The target is a DUF1659 domain-containing protein from Bacillaceae.

Target sequence: MAVTNKLDTNIRLVYEAGQDEDGKMIVKRKSYNNVNIDATADDIFSAAQALASLCSLPLFTIERNDVTEIIE

Starting minibinder sequence: SEEDEDDEDKLLDLVFIHLIDAMMYLKKNYKKKMSKEEIIEEFKKYLIEKVKKSGGDGKKVKELIDEGSSDLFDPIVENVKKSKEES

The predicted pose of the binder on its target:
């Protein structure tokens, strides 16, 4: 019987960073590796909102990527 | 050049990781009678210490946190209190 083990959680924060001269939204992406695998979506969301307030950049979206292994 | 921007990014990276850990720590140690102010003070202490131990600029983090008002702390406090006010 196979089981899954979560090995790592990576988070990407996507900020609105203004517009280029064509009016297209410029985004900034910051990736965070080795985020606590036990963090809930609420934890990540709350932390991202707090971080965004420090940077004065509007947060556009948050992406979570979990790495899992499948073993017997 | 990029190294200067990388230093600010490194500080924010440390802040983000430790924000998550601080929130999870507070959820484990939060008592329902703690006020918002007490939660914020424990959060600040934890975050600053962790950033310093990770080699970050703890003074700069403290300045950011001290100037960060309800916009910084309300999401944190709400998250901590919500975990303890389950139905």
């Amino acid at each position: 019987m196979a089981v899954t083990n979560k090995l790592d959680t990576n988070i990407r924060l996507v900020y609105e960073a203004g517009q280029d001269e064509d009016g297209k939204m410029i985004v900034k992406r910051k990736s965070y590796n080795n985020v606590n695998i036990d963090a809930t979506a609420d934890d990540i969301f709350s932390a991202a909102q707090a971080l965004a307030s420090l940077c004065s950049l509007p947060l556009f979206t948050i992406e979570r990527n979990d790495v899992t292994e499948i073993i017997e | 050049s990029e190294e200067d921007e990388d230093d600010e990014d490194k500080l924010l990276d440390l802040v983000f990781i430790h924000l998550i850990d601080a929130m999870m720590y507070l959820k484990k140690n939060y008592k329902k009678k703690m006020s918002k102010e007490e939660i914020i003070e424990e959060f600040k202490k934890y975050l600053i210490e962790k950033v310093k131990k990770s080699g970050g600029d703890g003074k700069k983090v403290k300045e950011l946190i001290d100037e960060g008002s309800s916009d910084l702390f309300d999401p944190i406090v709400e998250n901590v209190k919500k975990s303890k006010e389950e139905s």

All structures and binding changes here are computed predictions, not measurements.

For K27R, in the binder's first helix, predicted binding is steady. Arginine keeps lysine's positive charge and its salt bridge to target D43, while binder N79 loses a hydrogen bond to target S46. The starting design remains the template, the best design so far, on which each new mutant is built.

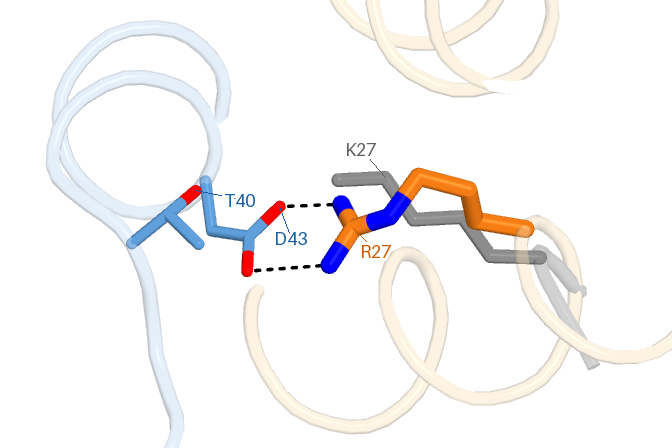
K27R near target T40 and D43, with the old side chain in gray, the new one in orange and target residues in blue. The close-ups each come from a single predicted structure, whose polar contacts are dashed; the description keeps to bonds found in a majority of the models.

Benchmarked against the template, the I20Y and L72Q mutant ranks about equally for predicted binding. Tyrosine keeps position 20 against target A47 and also reaches A39. In helix 4, polar glutamine only grazes target A50 and L54, where leucine packed. A gain may be offsetting a loss, and neither replacement is kept.

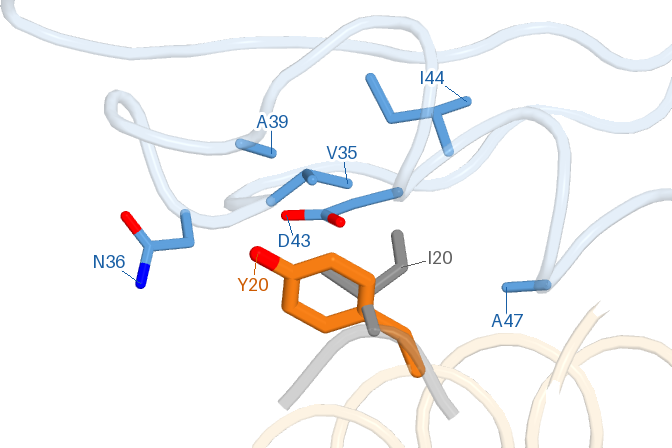
I20Y among target V35, A39, I44 and A47.

With F16I and I20M, the prediction is weakened binding. Binder F16 spreads its ring across target I11, L13, Y32, A47, A48 and L51, a hydrophobic pocket between strands and helix. The smaller isoleucine misses I11 and A48, although methionine at 20 adds target V35 and I44. An underfilled pocket is a plausible cause, but the paired replacements cannot be judged separately. Both are dropped.

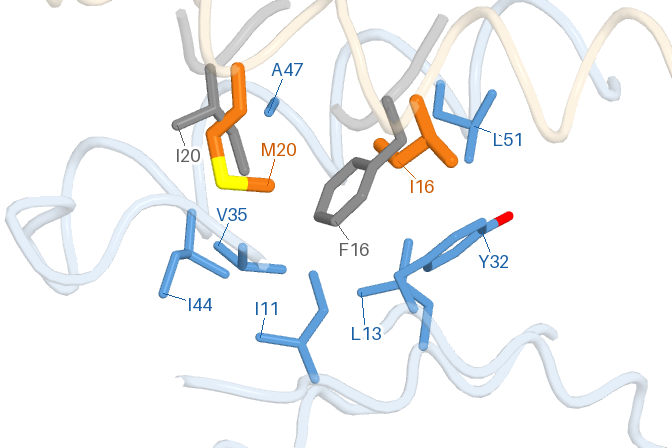
F16I and I20M with target I11, L13, Y32, V35, I44, A47 and L51.

According to the prediction, F16K binds the target worse than the template does. Lysine retains only Y32 and L51 of the target pocket and brings a positive charge close to target K30, which loses its salt bridge to binder D13. This single replacement shows that position 16 matters, probably through both packing and charge. F16 stays.

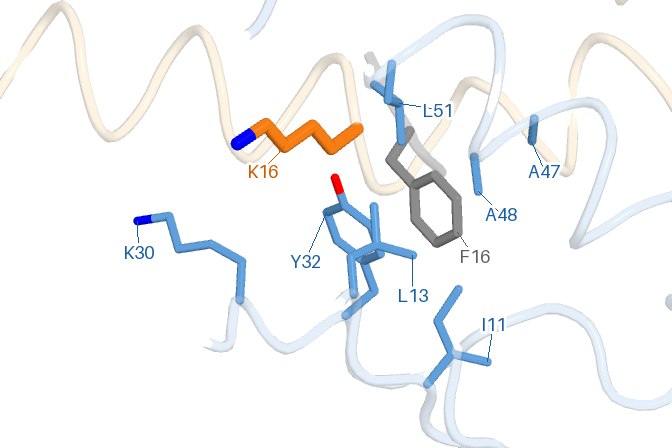
F16K with target I11, L13, K30, Y32, A47, A48 and L51.

For the I17V and D71E mutant, predicted affinity stays level. Valine, one carbon smaller, loosens the contact with target V35. Position 71 only skims the target helix around S53 with either acidic side chain. Both sites appear peripheral in this model, and the template stands.

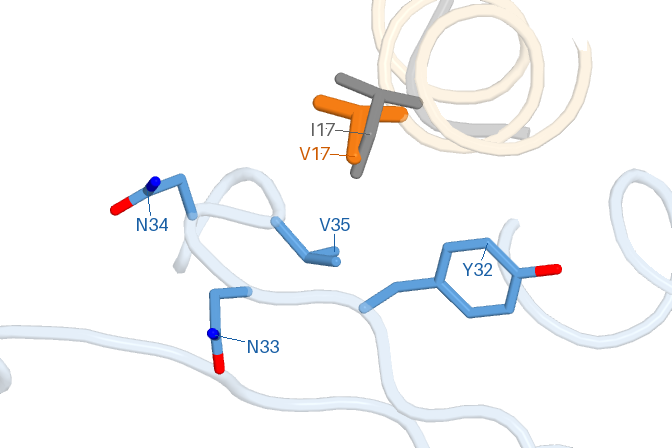
I17V beside target Y32, N33, N34 and V35.

For L12M with M23I, predicted binding is higher. The longer methionine at 12 rests on target C55 instead of L51, while isoleucine at 23 keeps the same partners, target D43, S46 and A47. Binder N79 gains packing against target D42 and a hydrogen bond to D43, though binder I20, P75 and I76 lose contacts. Extra reach at 12 or a less flexible side chain at 23 could be responsible. Both replacements enter the template.

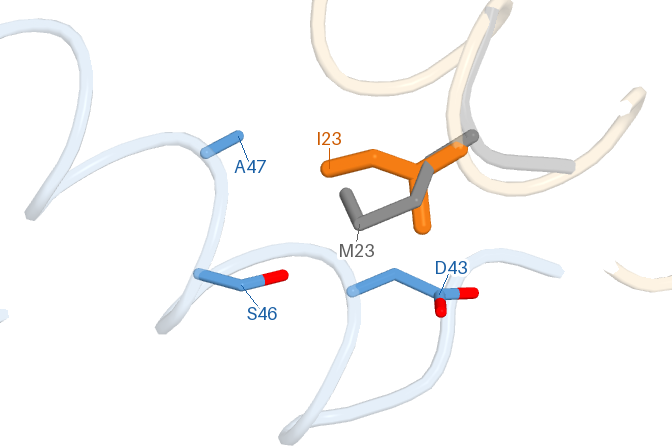
M23I against target D43, S46 and A47.

Set against this new template, the L72A and K82P mutant ranks about the same for predicted binding. Alanine still meets target L54 but no longer A50, and proline removes the salt bridge from binder K82 to target D42. Other residues may compensate, as binder L64 and F73 now lean on target L54, and binder I76 on target A50. The pair is not kept.

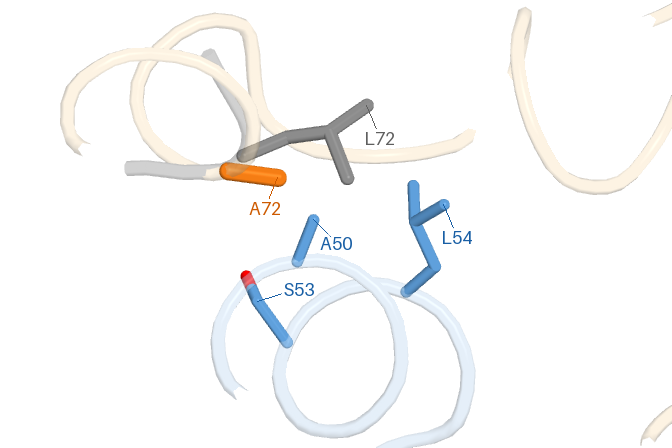
L72A facing target A50, S53 and L54.

With D13Y and L19Y, the prediction is essentially unchanged binding. Tyrosine at 13 stays against target Y32 and adds a hydrogen bond to the backbone of target N33. Tyrosine at 19 trades target L51 for A50. Meanwhile binder I20 gains packing and F16 and I23 lose some, so the larger rings seem mostly to redistribute contact. Neither is carried forward.

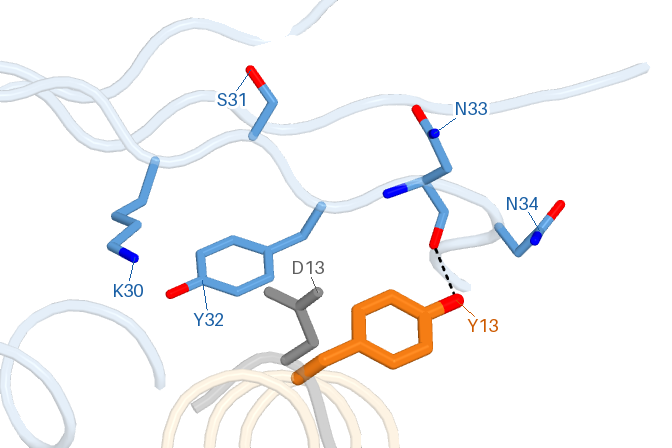
D13Y alongside target K30, S31, Y32, N33 and N34.

According to the prediction, the L72H and K82E mutant binds much as the template does. Histidine gives up target A50 but keeps L54 and hydrogen-bonds to S53, a polar neighbour on the same helix. Glutamate at 82 forfeits the salt bridge to target D42, which again looks dispensable. The template is unchanged.

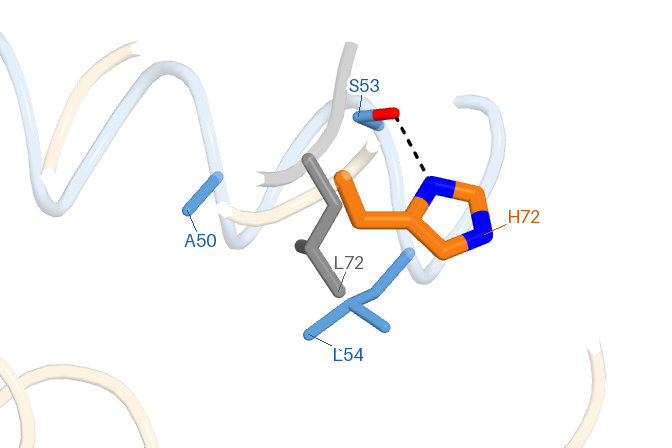
L72H facing target A50, S53 and L54.

For D13N, expected affinity relative to the template stays level. Asparagine has nearly the shape of aspartate and lies against target Y32 just as it did. The negative charge therefore seems to contribute little in this template, and D13 is retained.

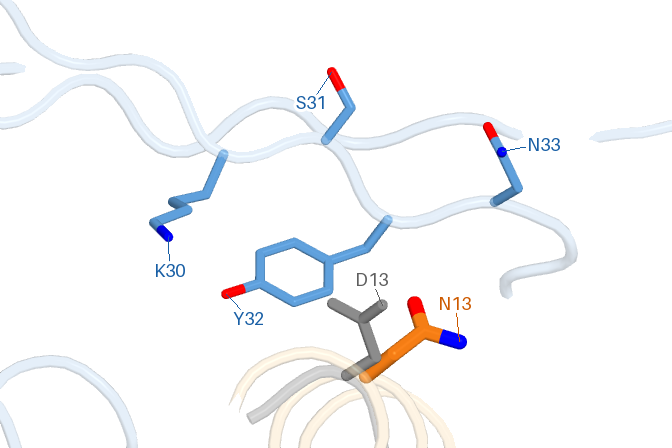
D13N beside target K30, S31, Y32 and N33.

For I17V with K27E, modelled binding is steady. Valine preserves the contact that isoleucine now makes with target Y32. Glutamate turns the salt bridge with target D43 into a meeting of like charges, and binder N79 loses hydrogen bonds to target D42 and S46. New contacts from binder M12 to target Y15, K30 and Y32 may compensate, but the tolerance is not clearly explained. The pair is set aside.

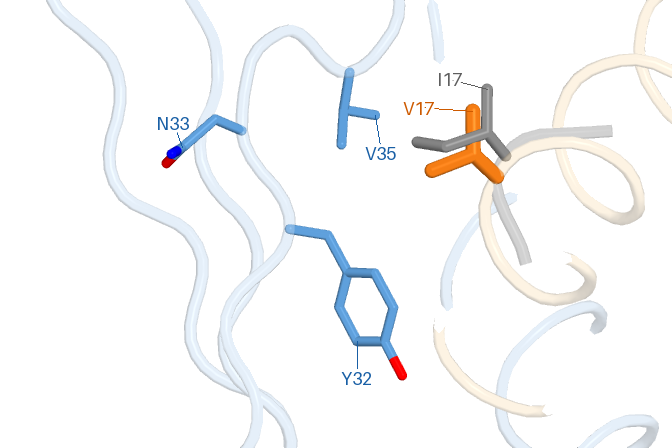
I17V near target Y32, N33 and V35.

Benchmarked against the template, L19M ranks higher for predicted binding. This helix 1 residue keeps target A47 and shifts from L51 to A50, while binder I23 slips off target S46. The contacts alone do not account for the gain, but flexible, unbranched methionine may fit more snugly over the small alanines. L19M joins the template.

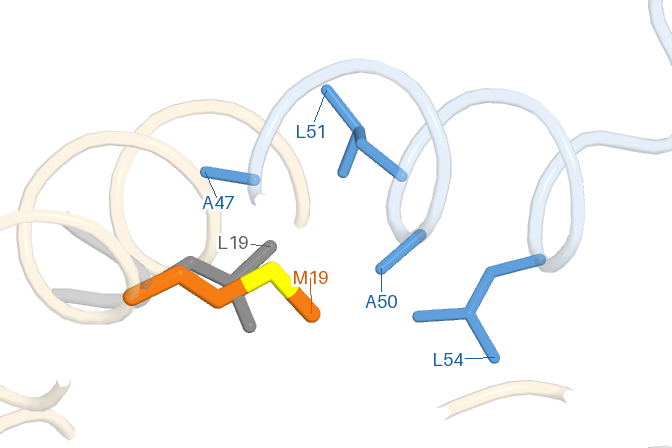
L19M with target A47, A50, L51 and L54.

With K27T and L72I, the computed binding is about unchanged. Short, neutral threonine hardly reaches target D43, further evidence that this salt bridge is optional. Isoleucine at 72 holds target S53 and L54 but lets go of A50. Neither replacement is adopted.

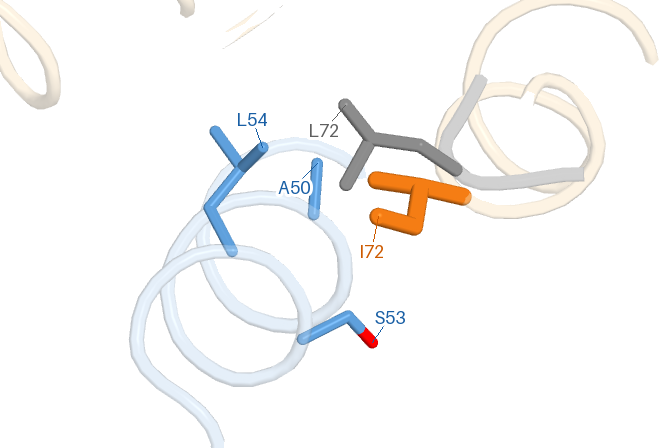
L72I facing target A50, S53 and L54.

According to the prediction, the I17V and L72V mutant binds better than the template. Position 17 moves from target Y32 to N34, and valine at 72 covers target A50, S53 and L54 as leucine did. Binder M19, I20 and F73 gain contact with target L51, I44 and L54 respectively, while binder M12, D13 and V15 lose some packing. Smaller side chains may let the helices settle differently. I17V brought no gain in its earlier pairings, but L72V is untested alone, so the credit goes to the pair. Both are carried forward.

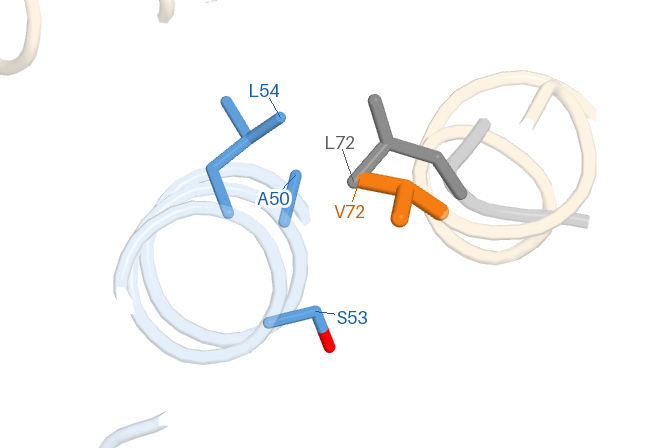
L72V facing target A50, S53 and L54.

For the D13N and L64I mutant, predicted affinity stays level. In the current template binder D13 forms a salt bridge with target K30. Asparagine exchanges it for packing on target Y32 and a hydrogen bond to the N33 backbone, apparently an even trade. Position 64, in helix 3, only brushes target L54 either way. The template stands.

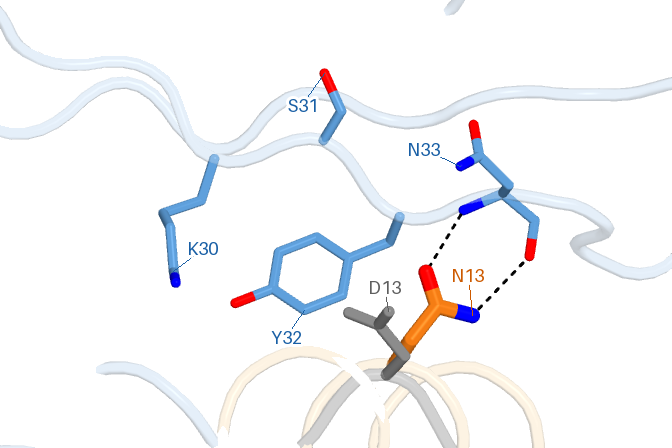
D13N beside target K30, S31, Y32 and N33.

For L64I with N79E, predicted binding is steady. Position 64 again stays at the fringe of target L54. Binder N79 hydrogen-bonds to target D43, S46 and the D42 backbone, whereas glutamate loses those bonds and sets a negative charge beside both aspartates. It does lie against target D42 and S46, but the contacts do not explain the lack of a penalty. Neither replacement is kept.

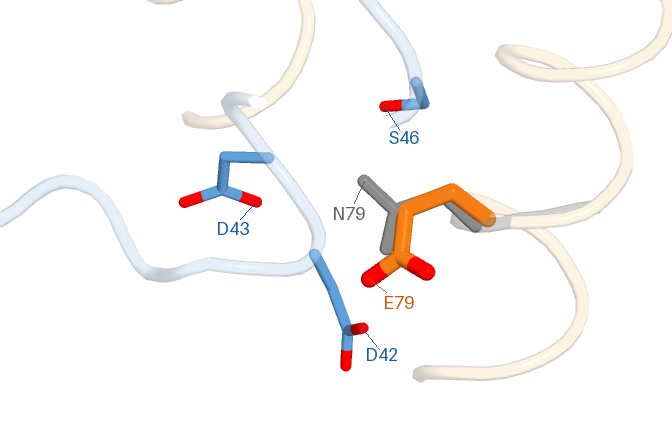
N79E among target D42, D43 and S46.

The best design carries L12M, I17V, L19M, M23I and L72V. It ranks far above the start for predicted binding, and its interface is modelled with confidence.

Final sequence: SEEDEDDEDKLMDLVFVHMIDAIMYLKKNYKKKMSKEEIIEEFKKYLIEKVKKSGGDGKKVKELIDEGSSDVFDPIVENVKKSKEES

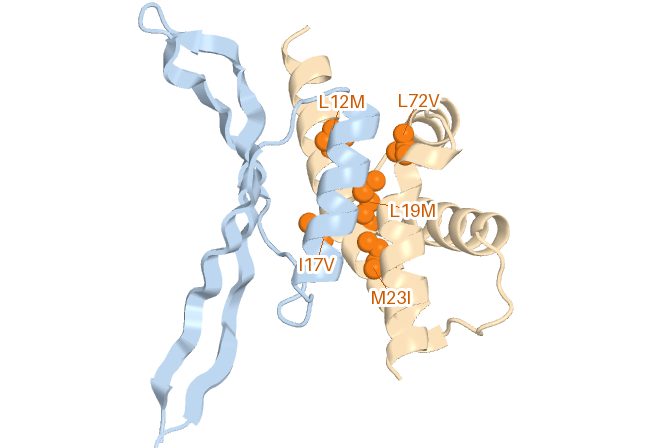
The final complex, with the target pale blue, the binder pale orange and side chains that differ from the start as orange spheres.

The predictions favor a hydrophobic face on binder helix 1, anchored by F16 in the target pocket of I11, L13, Y32, A47, A48 and L51. They favor methionine at 19, over target A50 and L51, the only gain traced to a single replacement. Methionine at 12 with isoleucine at 23, and valines at 17 and 72, are favored as pairs. Binder I20 and M24 extend this face toward target I44 and the loop before it.

Binder helix 4 supplies the rest, with V72, F73, P75 and I76 lying along the target helix from S46 to L54, and position 72 tolerating varied side chains. Binder D13, K27 and N79 make polar contacts around the edge, yet each can be replaced without a clear predicted cost, and mutants adding tyrosine at 13, 19 or 20 bring no net gain. What the predictions warn against is giving up the aromatic ring at 16, particularly for a positive charge beside target K30.